The target was 8-oxo-dGTP diphosphatase from Pseudomonadota.

Target sequence: MDQPIHVAVGVLIDDKNCVLLARRVKGTHLEGFWEFPGGKVEADESVEAALGRELQEELDIIIGETSPLLQVHHDYGEKQVLLDVHRVETWSGEPHGAEGQPLAWVGVGSLDNFQVPDANADIMTRVKALLSAI

Starting minibinder sequence: QTLKEFMMEQFDGEYDEEKIEEAVEHIEEILEEYGGIPEDESFFEQASAIIYSVYPNREDFEELKEKFRNFLQ

Modelled complex:
Amino acid sequence: MDQPIHVAVGVLIDDKNCVLLARRVKGTHLEGFWEFPGGKVEADESVEAALGRELQEELDIIIGETSPLLQVHHDYGEKQVLLDVHRVETWSGEPHGAEGQPLAWVGVGSLDNFQVPDANADIMTRVKALLSAI
Amino acid sequence: QTLKEFMMEQFDGEYDEEKIEEAVEHIEEILEEYGGIPEDESFFEQASAIIYSVYPNREDFEELKEKFRNFLQ
Repeated sequence: MDQPIHVAVGVLIDDKNCVLLARRVKGTHLEGFWEFPGGKVEADESVEAALGRELQEELDIIIGETSPLLQVHHDYGEKQVLLDVHRVETWSGEPHGAEGQPLAWVGVGSLDNFQVPDANADIMTRVKALLSAI
Repeated sequence: QTLKEFMMEQFDGEYDEEKIEEAVEHIEEILEEYGGIPEDESFFEQASAIIYSVYPNREDFEELKEKFRNFLQ
């Protein structure tokens, strides 16, 4: 009955051990907020298909293999959100802000300078662990 | 030297001028959000990461940051 809004979230880590973040394009009140690329999973769509669609739209890339990383349930009061986070293992093309958004490849030592929404805090913790395993 | 010129120097003979111009605009917008103070640590780290993300060969990040720090002085 109260199904959460299912959101696909993509974690891309390059060969320099940097994770890709995108800056929110709109809203001066969200000044300085960054997020992982992704978007809502549509009806009858797998999370992998949603990632492929969203990342092509946002980053102009074609993704390959993905692996589940974690799920985050977040309560926004009158709605529930499931952040279904996958690591994007391979892609072709060079990511760029296809919607006009700034992108940044961020190493573990710089991540604390990038403010993310509270819902993404657990994702950030997991990403820091991944970047530190090398 | 302008930020655009600095960025063009970092690309190894191959660059996308349109992406550089977009990055410059974004970095200037972020600078304004930090009061126009380029010495701000958060501005510096965010701008460095944006610059790093647009160059085609992506040199060592720490080396790029040092070059950018020197440019800002």

Every structure and every effect on binding described here was predicted by computer, not measured.

## Design 1: positions 26 and 45

Changing the binder's histidine 26 to glutamate and glutamate 45 to asparagine made the modelled interaction much weaker than that of the starting sequence, the first baseline. His26, on helix 2, had hydrogen-bonded to the backbone of target Gly100 and rested against Pro102. Glu45, on helix 3, had hydrogen-bonded to target Ser110 and leaned on Asn113. The new design could not be placed reliably on the target, and the loss could not be assigned to either change alone.

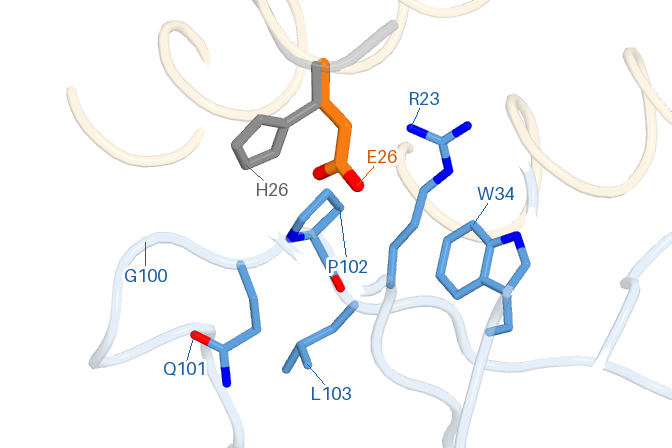
Histidine 26 (gray) to glutamate (orange), overlaid on the baseline pose, with target residues including Gly100 and Pro102 in blue. Only one of the repeated predictions is pictured each time, with dashes for its possible hydrogen bonds; some don't hold up in repeat predictions, and the text doesn't count them.

## Design 2: position 10

Glutamine 10 to arginine was predicted to impair binding severely. Gln10, on binder helix 1, had no persistent contact with the target, yet the arginine version had no dependable binding pose. The contacts did not explain this result.

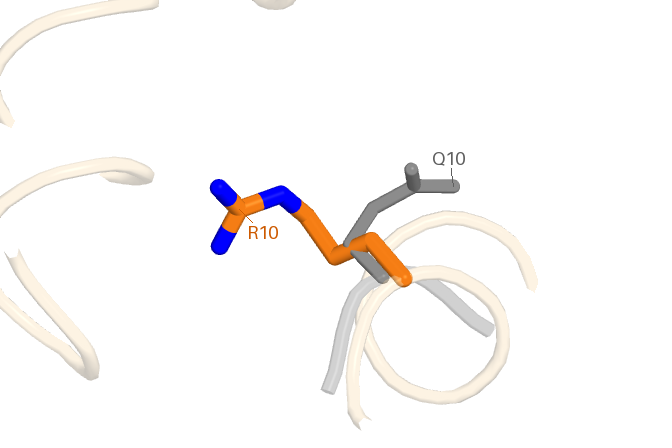
Glutamine 10 to arginine, overlaid on the baseline pose, with no target residue near enough to draw.

## Design 3: position 50

Isoleucine 50 to glutamate was predicted to be highly damaging. From helix 3, the binder's Ile50 had packed against target Trp34; with glutamate, no convincing complex emerged. An aliphatic side chain suits the broad, nonpolar surface of tryptophan, whereas a carboxylate there would probably shed water without finding a compensating partner.

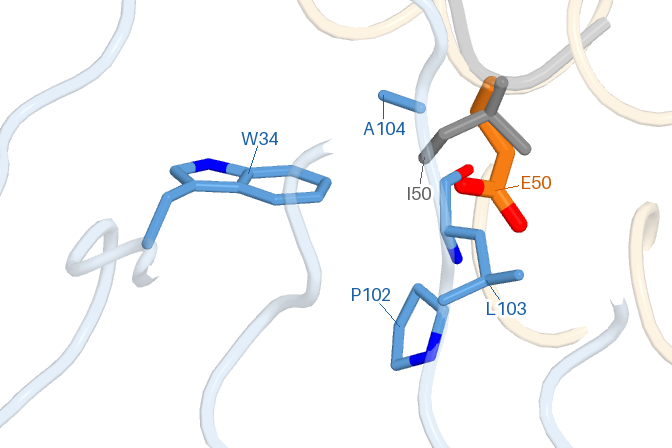
Isoleucine 50 to glutamate, overlaid on the baseline pose beside target Trp34, Pro102, Leu103 and Ala104.

## Design 4: positions 26 and 30

With histidine 26 to asparagine and isoleucine 30 to alanine, the modelled interaction became far weaker. These helix 2 residues had met neighbouring parts of the target, His26 at Gly100 and Pro102, and Ile30 at Arg23. Smaller side chains may have left both patches poorly covered, but the new pose was uncertain and neither change was tested alone.

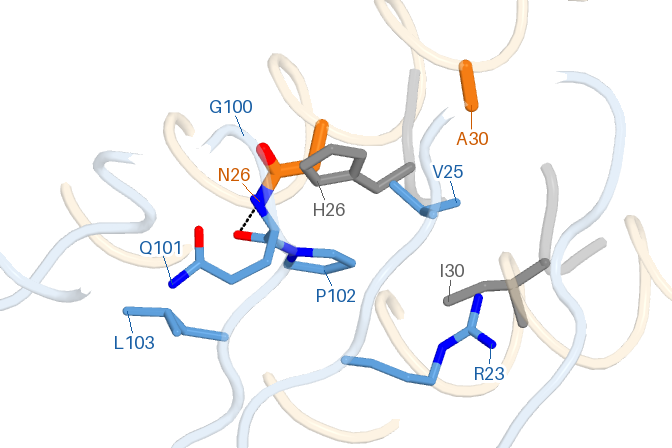
Histidine 26 to asparagine and isoleucine 30 to alanine, near target Arg23, Gly100 and Pro102.

## Design 5: position 53

Changing serine 53 to glutamate was predicted to impair binding greatly. Ser53, on binder helix 3, had only grazed the target strand formed by Leu103, Ala104 and Trp105, and its replacement left no trustworthy pose. Light contact need not mean spare room: a longer, charged side chain may not have fitted so near the strand.

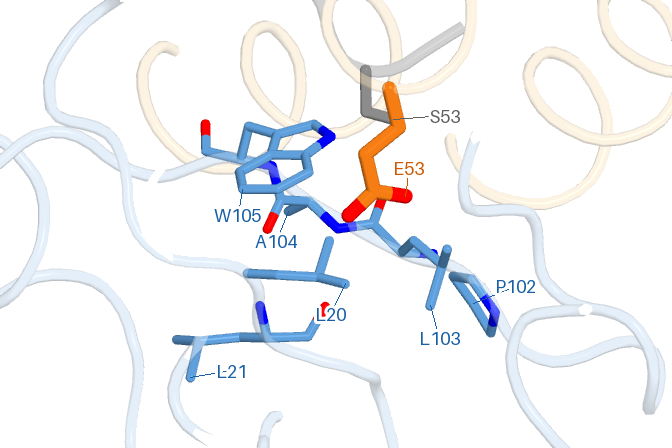
Serine 53 to glutamate, overlaid on the baseline pose next to target Leu103, Ala104 and Trp105.

## Design 6: position 33

Glutamate 33 to glutamine sharply weakened the modelled interaction. Glu33, on binder helix 2, had formed a salt bridge with target Arg23, and the glutamine design could not be positioned with confidence. Because glutamine keeps roughly the same shape without the charge, the result suggested that the charge mattered.

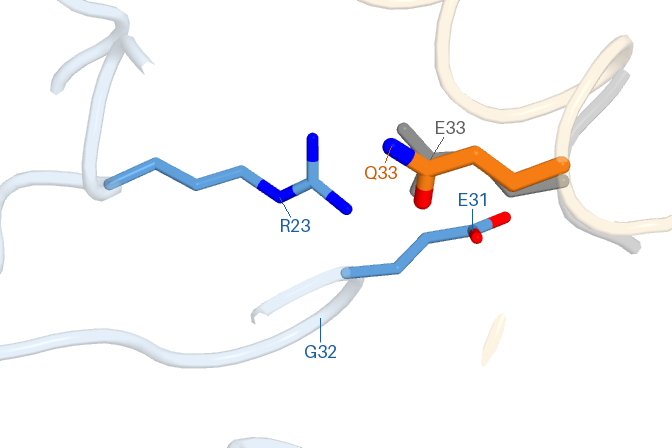
Glutamate 33 to glutamine, overlaid on the baseline pose near target Arg23, Glu31 and Gly32.

## Design 7: position 33 again

Glutamate 33 to arginine was predicted to be very damaging. No reliable pose was found, but a positive side chain in place of the salt bridge would be expected to repel target Arg23. The neutral and positive replacements together pointed to a need for an acidic residue here.

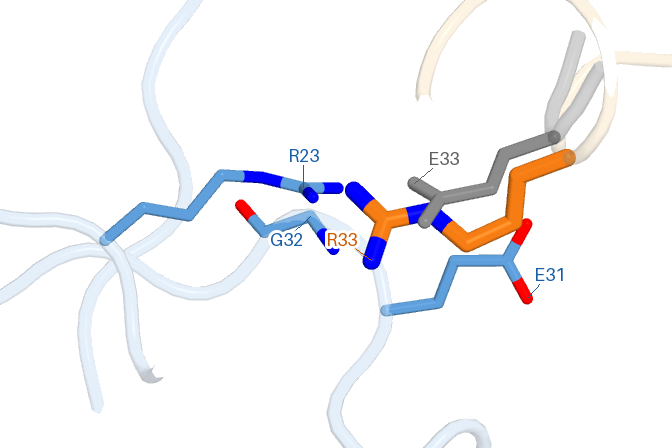
Glutamate 33 to arginine, overlaid on the baseline pose near target Arg23, Glu31 and Gly32.

## Design 8: position 58

Changing arginine 58 to tyrosine left the modelled interaction much weaker. Arg58 had reached from a binder loop to form a salt bridge with target Asp14. Tyrosine can donate a hydrogen bond but has no positive charge, which may be why this design found no well-defined placement.

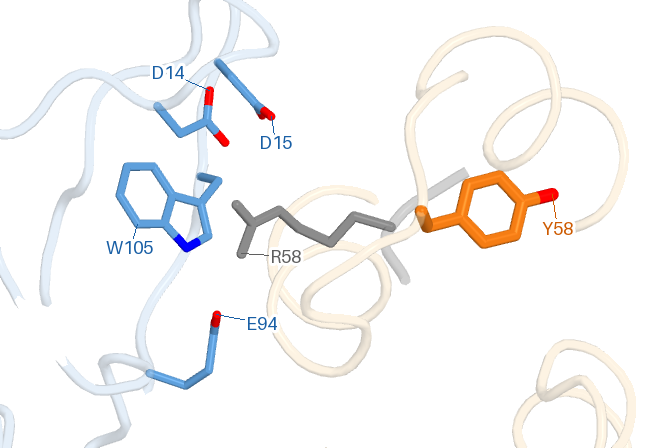
Arginine 58 to tyrosine, overlaid on the baseline pose near target Asp14, Glu94 and Trp105.

## Design 9: position 43

Phenylalanine 43 to tyrosine was predicted to improve binding greatly, and this design replaced the starting sequence as the baseline. Neither ring at this helix 3 position made lasting contact with the target. Elsewhere, binder Ser42 began to pack against target Asn113 and binder Gln46 against target Trp34, while binder Tyr52 lost its packing with target Trp105. The added hydroxyl therefore seemed to act indirectly, perhaps by adjusting how helix 3 sat.

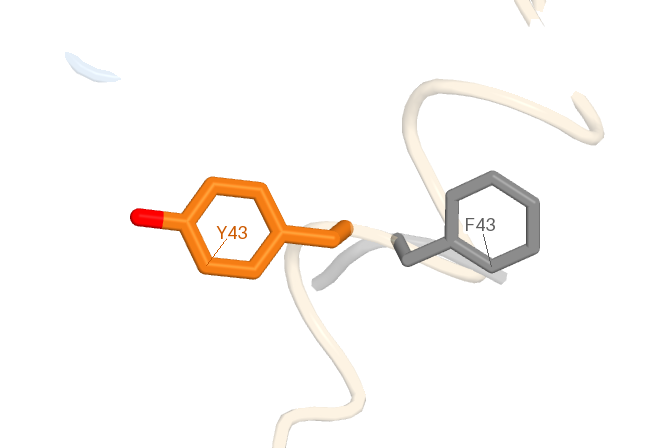
Phenylalanine 43 to tyrosine, with no target residue near enough to draw.

## Design 10: positions 49 and 61

Together, alanine 49 to glycine and phenylalanine 61 to proline were predicted to be advantageous, and both joined Tyr43 in the baseline. On helix 3, Ala49 had packed against target Phe114, whereas Gly49 made a backbone-to-backbone hydrogen bond with target Trp105. On helix 4, Phe61 had only brushed target Ser110, whereas Pro61 lay against target Lys16 and Cys18.

Binder Tyr52 also regained its packing with target Trp105, and binder Ser53 moved its hydrogen bond from the backbone of target Trp105 to that of Leu103. Binder Ser42 exchanged packing for a hydrogen bond with target Asn113. Losing a methyl group may have let helix 3 settle closer to the target strand, although the two changes shared the credit.

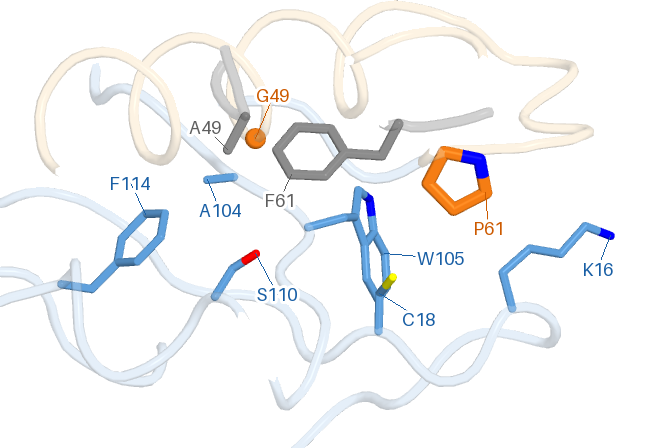
Alanine 49 to glycine and phenylalanine 61 to proline, with target Lys16, Cys18, Trp105, Ser110 and Phe114.

## Design 11: positions 46 and 52

Glutamine 46 to tyrosine, combined with tyrosine 52 to tryptophan, was predicted to impair binding severely. Binder Gln46 had hydrogen-bonded to target Trp34 and the backbone of Asn113 while packing against Trp34 and Phe114. Further along helix 3, Tyr52 had rested on target Cys18 and Trp105. No credible pose remained, possibly because the larger rings crowded the interface or because glutamine's hydrogen bonds were lost.

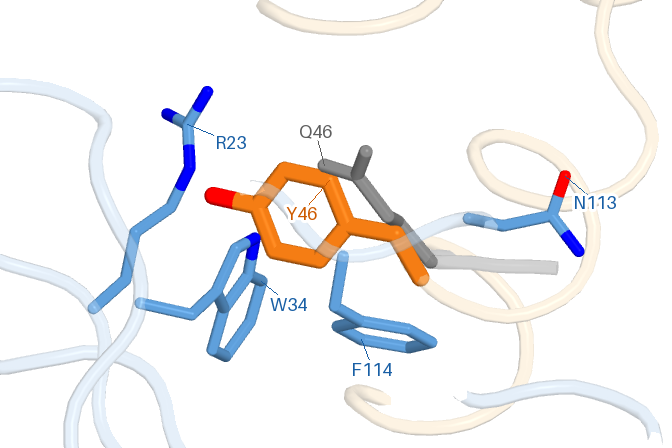
Glutamine 46 to tyrosine, overlaid on the baseline pose among target Arg23, Trp34, Asn113 and Phe114.

## Design 12: position 42

Serine 42 to isoleucine made the modelled interaction far weaker. Ser42, on binder helix 3, had hydrogen-bonded to target Asn113, which isoleucine merely skimmed. A small hydroxyl-bearing side chain probably suited this polar neighbour better than a branched hydrocarbon did.

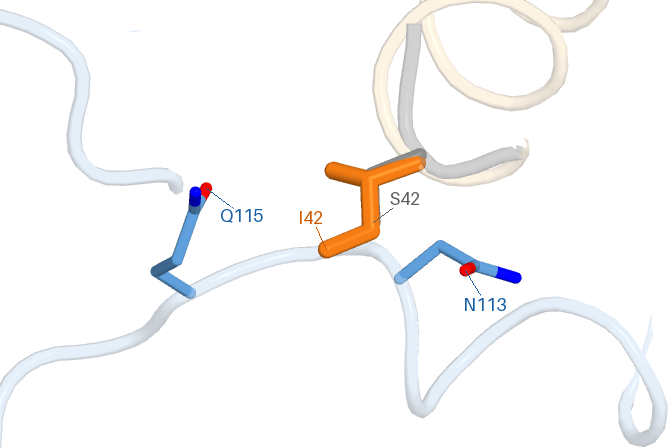
Serine 42 to isoleucine, beside target Asn113 and Gln115.

## Design 13: positions 30 and 52

Isoleucine 30 to leucine and tyrosine 52 to glutamine were predicted to be tolerated, with no clear gain, so the baseline stayed. Binder Ile30 had packed against target Arg23, and binder Tyr52 against target Cys18 and Trp105. Their replacements made only glancing contact with Arg23 and Trp105, respectively, and binder Ser42 lost its hydrogen bond to target Asn113. These contacts thus seemed dispensable here, which suggested that the lost hydrogen bond was not the whole explanation for design 12.

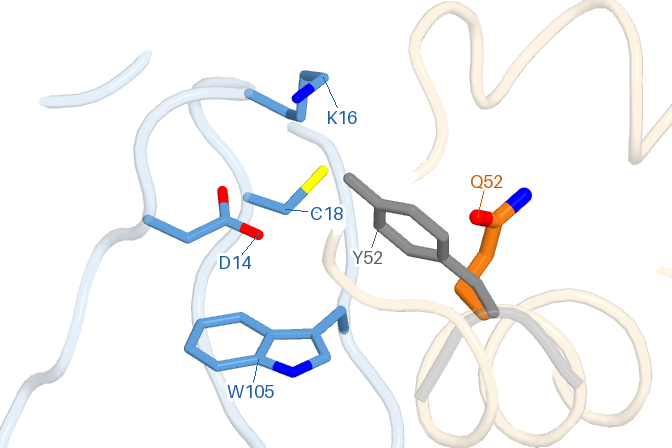
Tyrosine 52 to glutamine, near target Asp14, Lys16, Cys18 and Trp105.

## Design 14: position 59

With glutamate 59 to lysine, the modelled interaction got stronger, and the change was carried into the baseline. This binder loop residue had only marginal contact with target Lys16 both before and after, so direct contacts did not account for the gain. A longer-range electrostatic effect or a shift in the loop was possible.

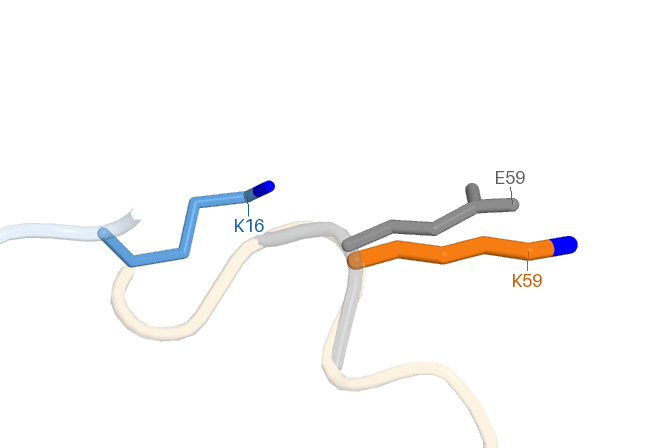
Glutamate 59 to lysine, beside target Lys16.

## Design 15: position 45

Glutamate 45 to histidine left predicted binding essentially unchanged and was not kept. Like the glutamate, binder His45 hydrogen-bonded to target Ser110 and packed against Ser110 and Asn113. Unlike position 33, this site appeared to have no need for a negative charge when another polar side chain made the same contacts.

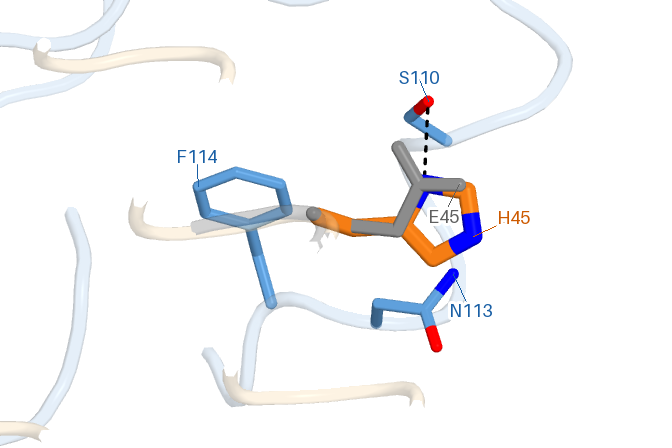
Glutamate 45 to histidine, with target Ser110, Asn113 and Phe114.

## Design 16: positions 49 and 58

Glycine 49 to serine, paired with arginine 58 to lysine, was predicted to impair binding, and neither was retained. Binder Ser49 kept the backbone hydrogen bond with target Trp105 and added packing against Ala104. Binder Arg58 had by now formed salt bridges with target Asp14 and Glu94 and lain against Trp105, but Lys58 held no consistent contact.

Binder Tyr52 gained a hydrogen bond to target Asp14 and packing with Lys16 and Cys18, which did not make up the difference. The loss of arginine's flat guanidinium group, which can engage several partners at once, was a plausible cause, though a cost from serine could not be excluded.

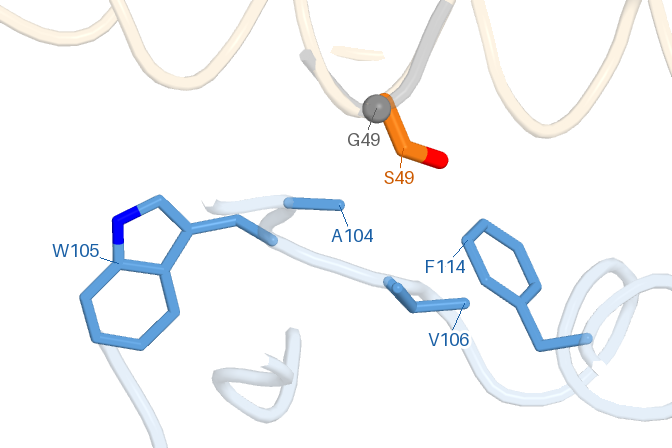
Glycine 49 to serine, near target Ala104, Trp105, Val106 and Phe114.

## The resulting binder and the target's preferences

The best overall was design 14, with much stronger predicted binding than the start. It carried phenylalanine 43 to tyrosine, alanine 49 to glycine, glutamate 59 to lysine and phenylalanine 61 to proline.

Final sequence: QTLKEFMMEQFDGEYDEEKIEEAVEHIEEILEEYGGIPEDESYFEQASGIIYSVYPNRKDPEELKEKFRNFLQ

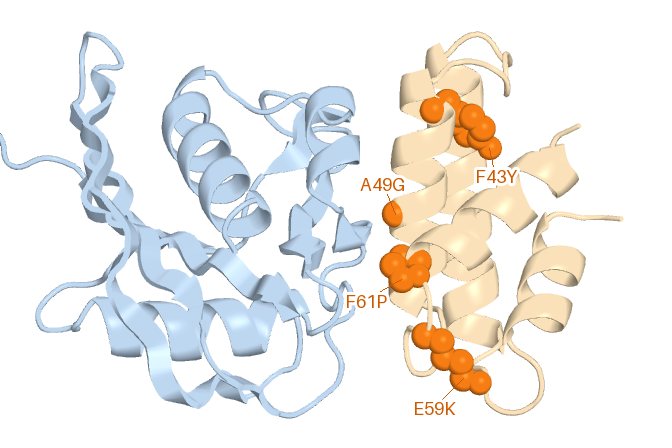
The final complex, with the target in pale blue, the binder in pale orange and the side chains that differ from the start as orange spheres.

The predictions favored a close fit of binder helix 3 against target Trp34 and the strand from Leu103 to Trp105. On the binder, this meant a hydrophobic Ile50 and a hydrogen-bonding Gln46 against Trp34, and small residues, Gly49 and Ser53, bonded to the strand's backbone. Position 45 accepted either glutamate or histidine as a partner for target Ser110.

Around this centre, they favored complementary charges: an acidic binder residue 33 for target Arg23, and arginine at binder position 58 for target Asp14 and Glu94. Binder Lys19 and His26 met the target loop at His96, Gly100 and Pro102, while binder Pro61 and Lys65 reached target Lys16 and Ser110, respectively; none of these four was tested alone. Binder positions 30 and 52 added packing but allowed some variation, and Tyr43 and Lys59 were favored despite little or no direct contact.

The changes to avoid in the binder, according to the predictions, were removing the charge at 33 or 58 and placing glutamate at 50 or 53, isoleucine at 42 or arginine at 10. Replacing His26 or putting larger rings at 46 and 52 also looked unfavorable, although that evidence came only from paired changes.